Student: The target is an EfeO-type cupredoxin-like domain-containing protein from Rugamonas: MKKRLLLLLIVCAFVACSRSSSDGVTFIVKNVSTEPLRSMVVHVTGNSYAIGDIEAGASKSVVLHPTSDSHVELAFTDHPRLKVDCYLEYGYGGTLATEITVDRVVAVKDSTIRR

The starting design is a 71-residue minibinder: QAESEEDEDFFLSYVRRRAENIKSEGLRERFIREASRLAEEFETLAQSEIYRRARRIFDRIYEEEEELLAQ

Folding the sequences together gives this model.
Amino acid sequence: MKKRLLLLLIVCAFVACSRSSSDGVTFIVKNVSTEPLRSMVVHVTGNSYAIGDIEAGASKSVVLHPTSDSHVELAFTDHPRLKVDCYLEYGYGGTLATEITVDRVVAVKDSTIRR
Amino acid sequence: QAESEEDEDFFLSYVRRRAENIKSEGLRERFIREASRLAEEFETLAQSEIYRRARRIFDRIYEEEEELLAQ
């Protein structure tokens, strides 16, 4: 319980200075495999976000700002990119939470909103 | 052509993933049925419009479920 609250606070702190923009989707990646995910980069249309390593069982998050119609792709070392089953555009807000292994997207909780 | 088939398959995967957010089996099946029909429009509508229509279907069904659960 407390760890989830701490992770959310860390994400909010890193994103606070950009809140004046019209959009932004909080994207959460949980590694549900038994291996670390190394050098994760999250790609959307127009922007890429290096979020580092995600240890087995851990989560990381980043706020996404796609510049137009976009899917989300996850790149990390030694495995093909994963495509997240979602659709975003600029003006979207809310939360997109995912669970992944090294080979697949296991779950997507899409709580995104159109502003 | 091959890109169009890949885009359709990805859209159908998206529909099934969104459906997981609907708790009622009946409403989930209705969403899948209604949204999956949009795959027929990939040759006539822009991809962005197909996803917007799928979102409208989802929002309507999800709202109906929330109202039922609030009772």

Where do they meet?

Tutor: Binder helices 1 and 3 face target strands and loops rich in acidic residues, including D85, E89 and D110. All structures and binding outcomes here are computed, not measured.

Student: Each mutant is compared with the template, our best design so far. Estimate how binder swap S13A, in helix 1, affects binding.

Tutor: It likely impairs binding. S13 hydrogen-bonds to target D85, which alanine cannot do, and the mutant has no reliable pose.

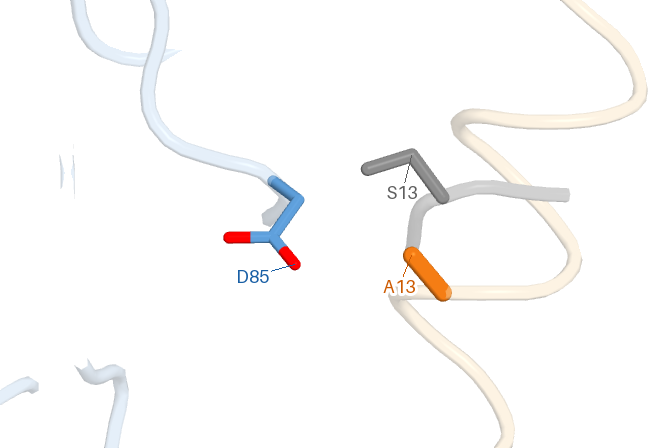
S13A beside target D85, with the old side chain gray, the new one orange and target residues blue, as in all close-ups. These views use one predicted model apiece and draw its polar contacts as dashes; the discussion ignores those that don't recur across predictions.

Student: Would R52Q, in helix 3, make a stronger or weaker binder?

Tutor: Weaker, by prediction. R52 forms a salt bridge with target E89. Neutral glutamine cannot supply that charge, which may be why the placement becomes uncertain.

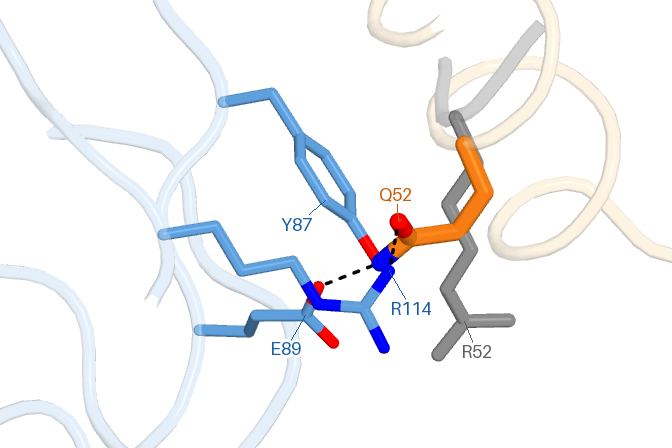
R52Q with target Y87, E89 and R114.

Student: How does D9R, in helix 1, alter the interaction?

Tutor: The modelled interaction is enhanced, and this becomes the template. Neither residue holds a steady target contact, so contacts don't explain it. Perhaps a more positive binder suits this acidic site.

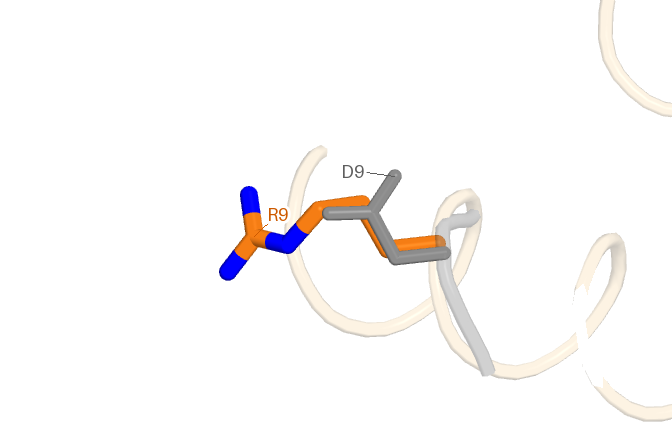
D9R, with no target residue close enough to draw.

Student: Does R18E, in helix 1, bind more or less avidly than the template?

Tutor: Far less avidly, in the prediction. R18 lies against target D110, forming a salt bridge and hydrogen-bonding to its backbone. Glutamate would oppose acid with acid, and no convincing pose emerges.

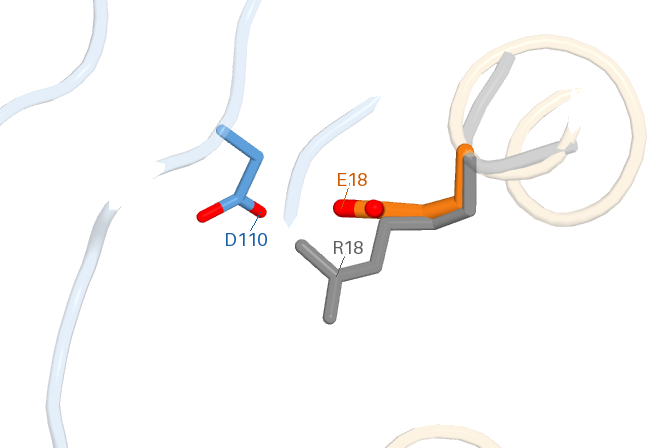
R18E laid onto the earlier pose, beside target D110.

Student: Any binding penalty from Y14F, in helix 1?

Tutor: Yes, a predicted penalty. Both rings rest against target C86, so the contacts don't explain the cost of removing the hydroxyl.

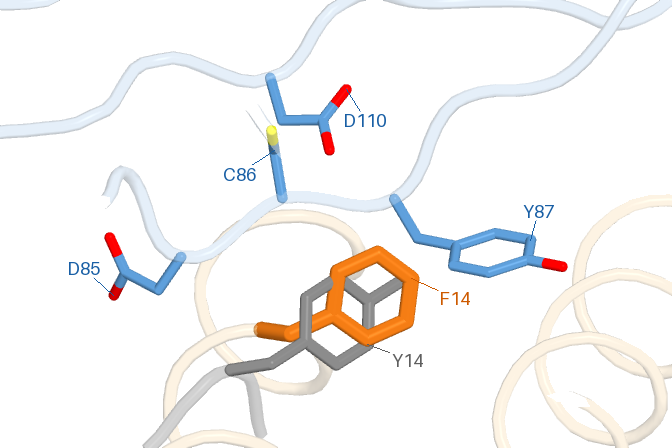
Y14F with target D85, C86, Y87 and D110.

Student: Is complex formation favoured by R18L with S48K, in helix 3?

Tutor: It is predicted to be disfavoured. L18 still touches target D110, but without the salt bridge or hydrogen bond. K48 packs against target D69, which S48 only grazes. Binder F10 and R17 also lose contacts. I suspect R18L, though neither swap is isolated.

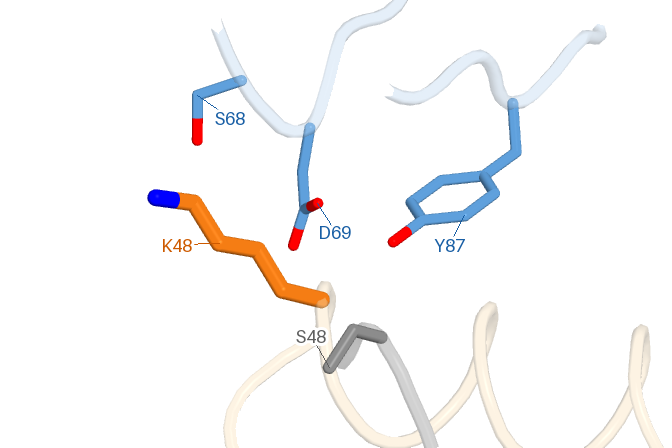
S48K with target S68, D69 and Y87.

Student: Estimate the effect of F10S with Y14F, both in helix 1.

Tutor: They likely impair binding greatly. F10 covers target H71, K83, V84 and D85, and Y14 meets C86; the mutant has no dependable pose. Y14F alone costs less, so losing the large F10 ring probably adds damage here.

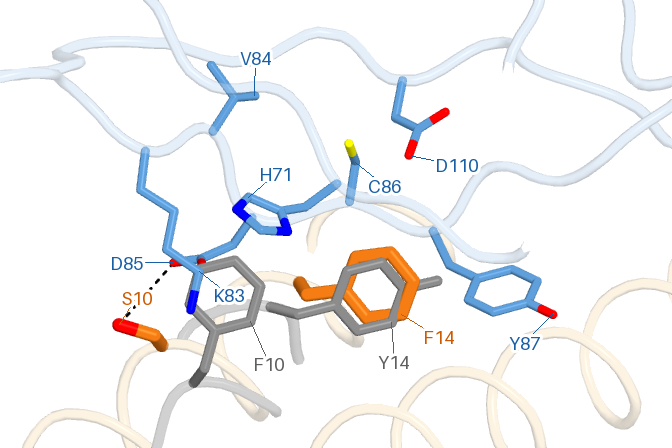
Y14F and F10S with target H71, K83 to Y87, and D110.

Student: Would F10S, S13A, R17N and S48K together be stronger or weaker?

Tutor: Predicted to be far stronger, giving a new template. S10 trades the ring's packing for a hydrogen bond to target D85, while A13 packs against D85 instead of bonding to it. Position 17 gives up its D85 salt bridge and backbone bonds to target V105 and V106; the shorter asparagine bonds to D85's backbone and still touches V108. K48 forms salt bridges with target D69 and E89.

Three of these swaps appear in earlier losing mutants, so context matters. S10 may take over the job of S13, but no single swap can claim the gain.

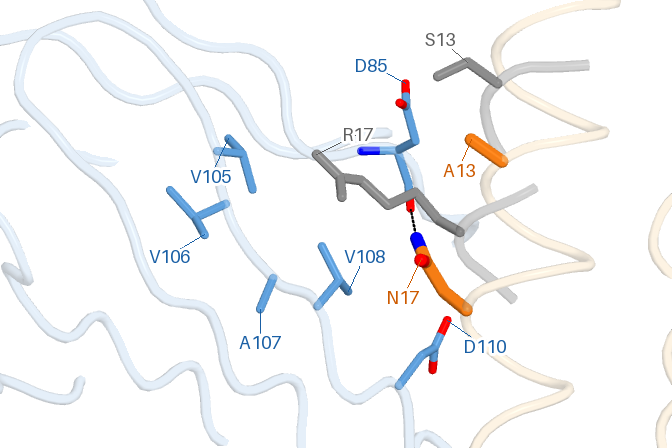
R17N and S13A with target D85, V105 to V108, and D110.

Student: How do E6W and N21R, in helix 1, alter the interaction?

Tutor: The computed interaction is diminished. E6 pairs with target K83, though it sits near like-charged D85; tryptophan instead packs on S70 and Y87. R21 touches target D110 and S111 but loses asparagine's hydrogen bonds to both. New polar contacts elsewhere apparently don't compensate.

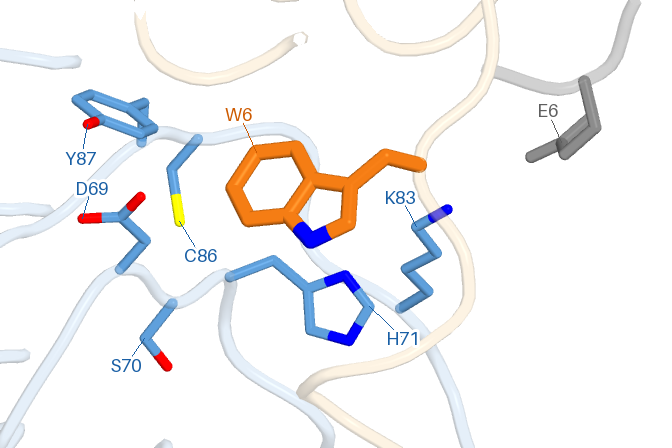
E6W, with the old binder laid onto the new pose, near target D69, S70, H71, K83, C86 and Y87.

Student: With E6D, Y14R, R18I and R55F, is binding more or less avid?

Tutor: Much less avid, as modelled, with no trustworthy pose. The swaps shorten the partner of target K83 and remove the ring against C86 and Y87. They also replace R18, bonded to target D110 and T112, and helix 3's R55, bonded to Y92 and T112, with side chains that cannot hydrogen-bond. Any of these could contribute.

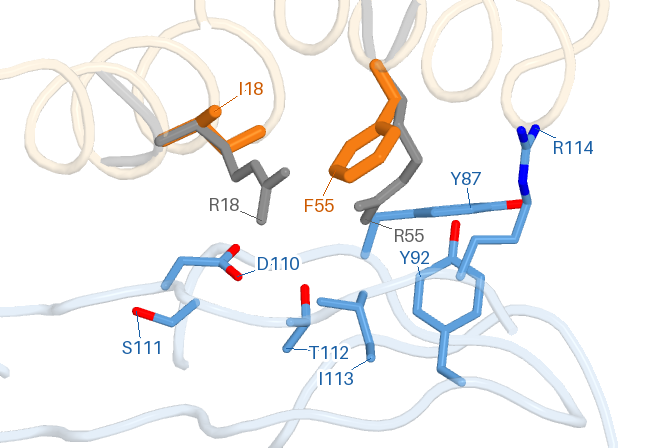
R55F and R18I laid onto the earlier pose, with target Y87, Y92 and D110 to R114.

Student: Any penalty from Y14F with E20Q, in helix 1?

Tutor: None; it's a predicted bonus, and the template takes both. F14 only brushes target C86 and Y87, where tyrosine packs. E20 has no steady contact, whereas Q20 hydrogen-bonds to the backbone of target V108 and lies against K109. Binder N17 also gains a backbone-to-backbone bond with target D110. Since Y14F alone loses on an earlier template, E20Q is the likelier contributor, but it isn't tested alone.

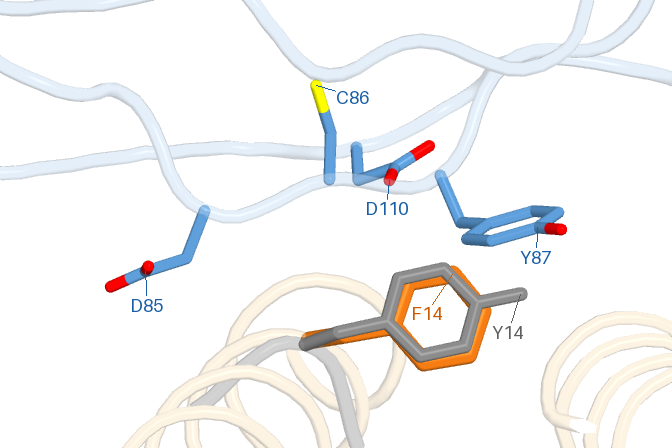
Y14F with target D85, C86, Y87 and D110.

Student: Do E6Q and N21D favour complex formation?

Tutor: They strongly disfavour it in the prediction, leaving the pose unresolved. Q6 cannot keep the salt bridge to target K83. N21 bonds to target S111 and the D110 backbone; aspartate lacks its side-chain donor and would bring negative charge near D110.

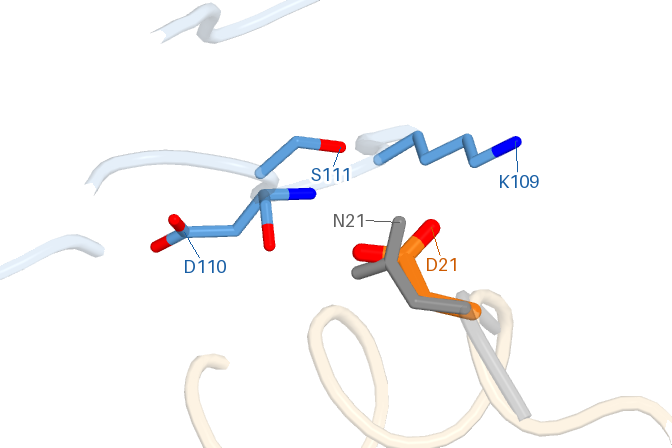
N21D laid onto the earlier pose, with target K109, D110 and S111.

Student: Estimate what N17Y, R18Y, R52Q and R55I do to binding.

Tutor: They likely impair it severely, and no clear pose remains. Tyrosine would put bulk where N17 fits among target D85, V108 and D110. The three arginines serving target D110, E89, Y92 and T112 all disappear, so blame can't be assigned to one swap.

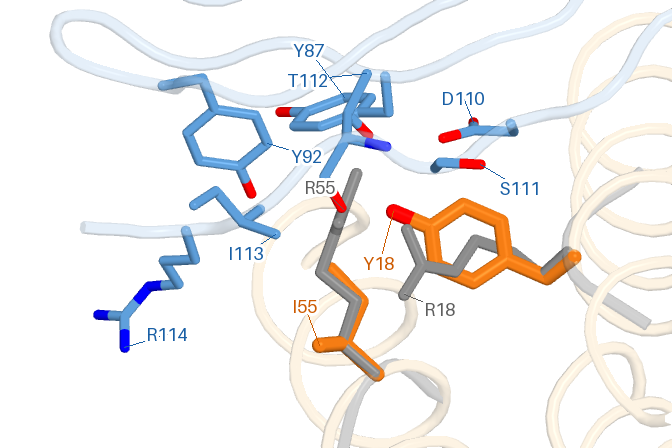
R18Y and R55I laid onto the earlier pose, with target Y87, Y92 and D110 to R114.

Student: Would N21S alone be stronger or weaker?

Tutor: Far weaker, by prediction. Serine keeps the bond to target D110's backbone but loses the S111 bond and the packing on K109 and S111. Binder E6 also loses its K83 salt bridge, and N17 its D110 bond, despite added packing by F14 and K48. Asparagine's size and amide seem to hold helix 1 in position.

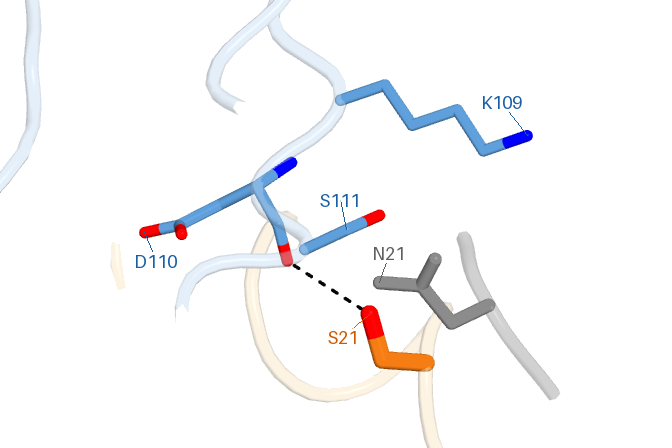
N21S with target K109, D110 and S111.

Student: How do R9D, F14Y, N17R and K48P alter the interaction?

Tutor: The predicted interaction is greatly diminished, with no settled pose. R9 now forms a salt bridge with target D85, which aspartate would repel. Y14 restores a hydroxyl at a light contact, and R17 replaces the compact amide bonded to D85's backbone. Proline removes K48's salt bridges to target D69 and E89 and may distort helix 3.

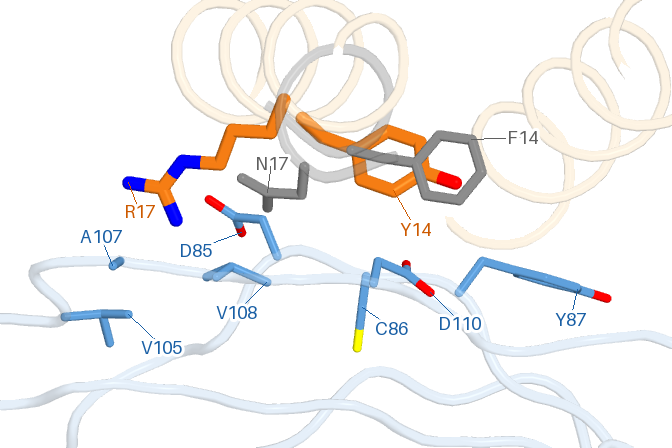
N17R and F14Y with target D85 to Y87, V105, A107, V108 and D110.

Student: Do A13L, R18L, N21S and Y51F bind more or less avidly?

Tutor: They are expected to bind far less avidly, and the placement is uncertain. L13 may crowd target D85, while F51 removes the hydroxyl from the helix 3 ring against target Y87. R18L and N21S strip polar groups facing target D110 to T112, and N21S is already very costly alone.

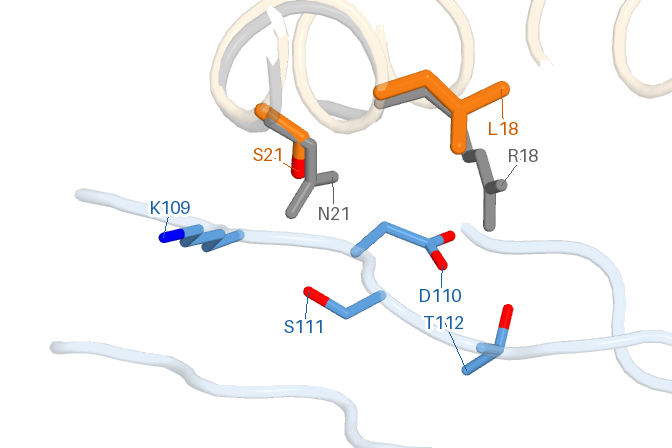
R18L and N21S laid onto the earlier pose, with target K109 to T112.

Student: Any penalty from R18N with Q20Y?

Tutor: Yes, a large predicted penalty, without a credible pose. Asparagine is shorter than arginine and cannot form the salt bridge to target D110. Tyrosine replaces the amide bonded to target V108's backbone. Either loss could matter.

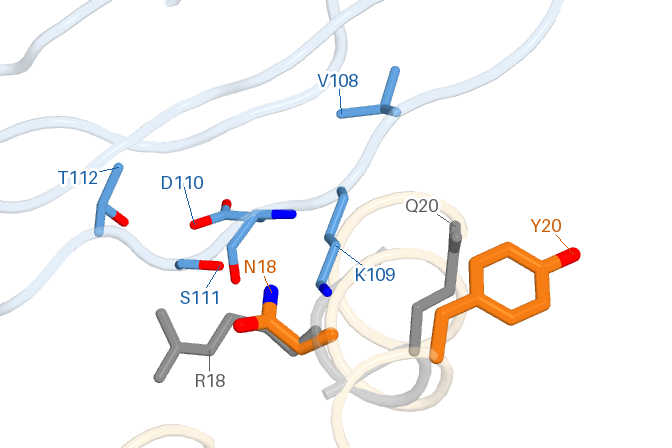
R18N and Q20Y laid onto the earlier pose, with target V108 to T112.

Student: Which design is best overall?

Tutor: The template carrying D9R, F10S, S13A, Y14F, R17N, E20Q and S48K: QAESEEDERSFLAFVRNRAQNIKSEGLRERFIREASRLAEEFETLAQKEIYRRARRIFDRIYEEEEELLAQ

It is predicted to bind far better than the start, with a confidently modelled interface.

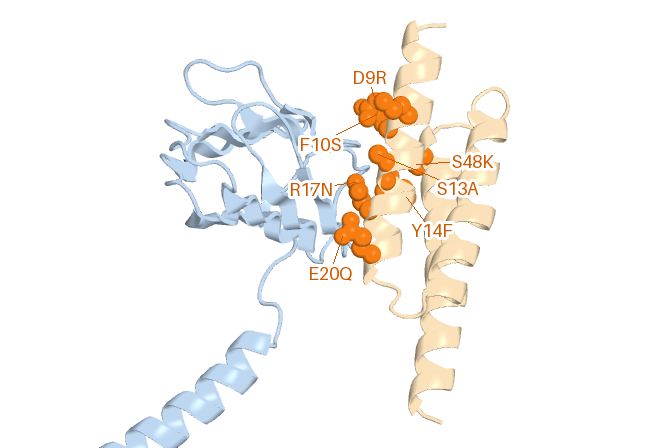
The final complex, target pale blue and binder pale orange, with side chains that differ from the start as orange spheres.

Student: What does this target want from a binder?

Tutor: The predictions favour positive side chains facing its acids: binder R18 at target D110, K48 at D69 and E89, R52 at E89, and R9 near D85. They favour amides at binder 17, 20 and 21 for hydrogen bonds to the target backbone, and small S10 and A13 over D85, adopted together with N17 and K48. Binder E6 pairs with target K83, Y51 packs on Y87, and R55 bonds to Y92 and T112, though these three are never changed alone.

Single swaps argue most clearly against an acid at 18, serine at 21 and glutamine at 52, and every mutant replacing R18 or N21 fares worse. Avoid judging a swap outside its context: F10S, S13A, Y14F and S48K each appear in a losing mutant and in the best design.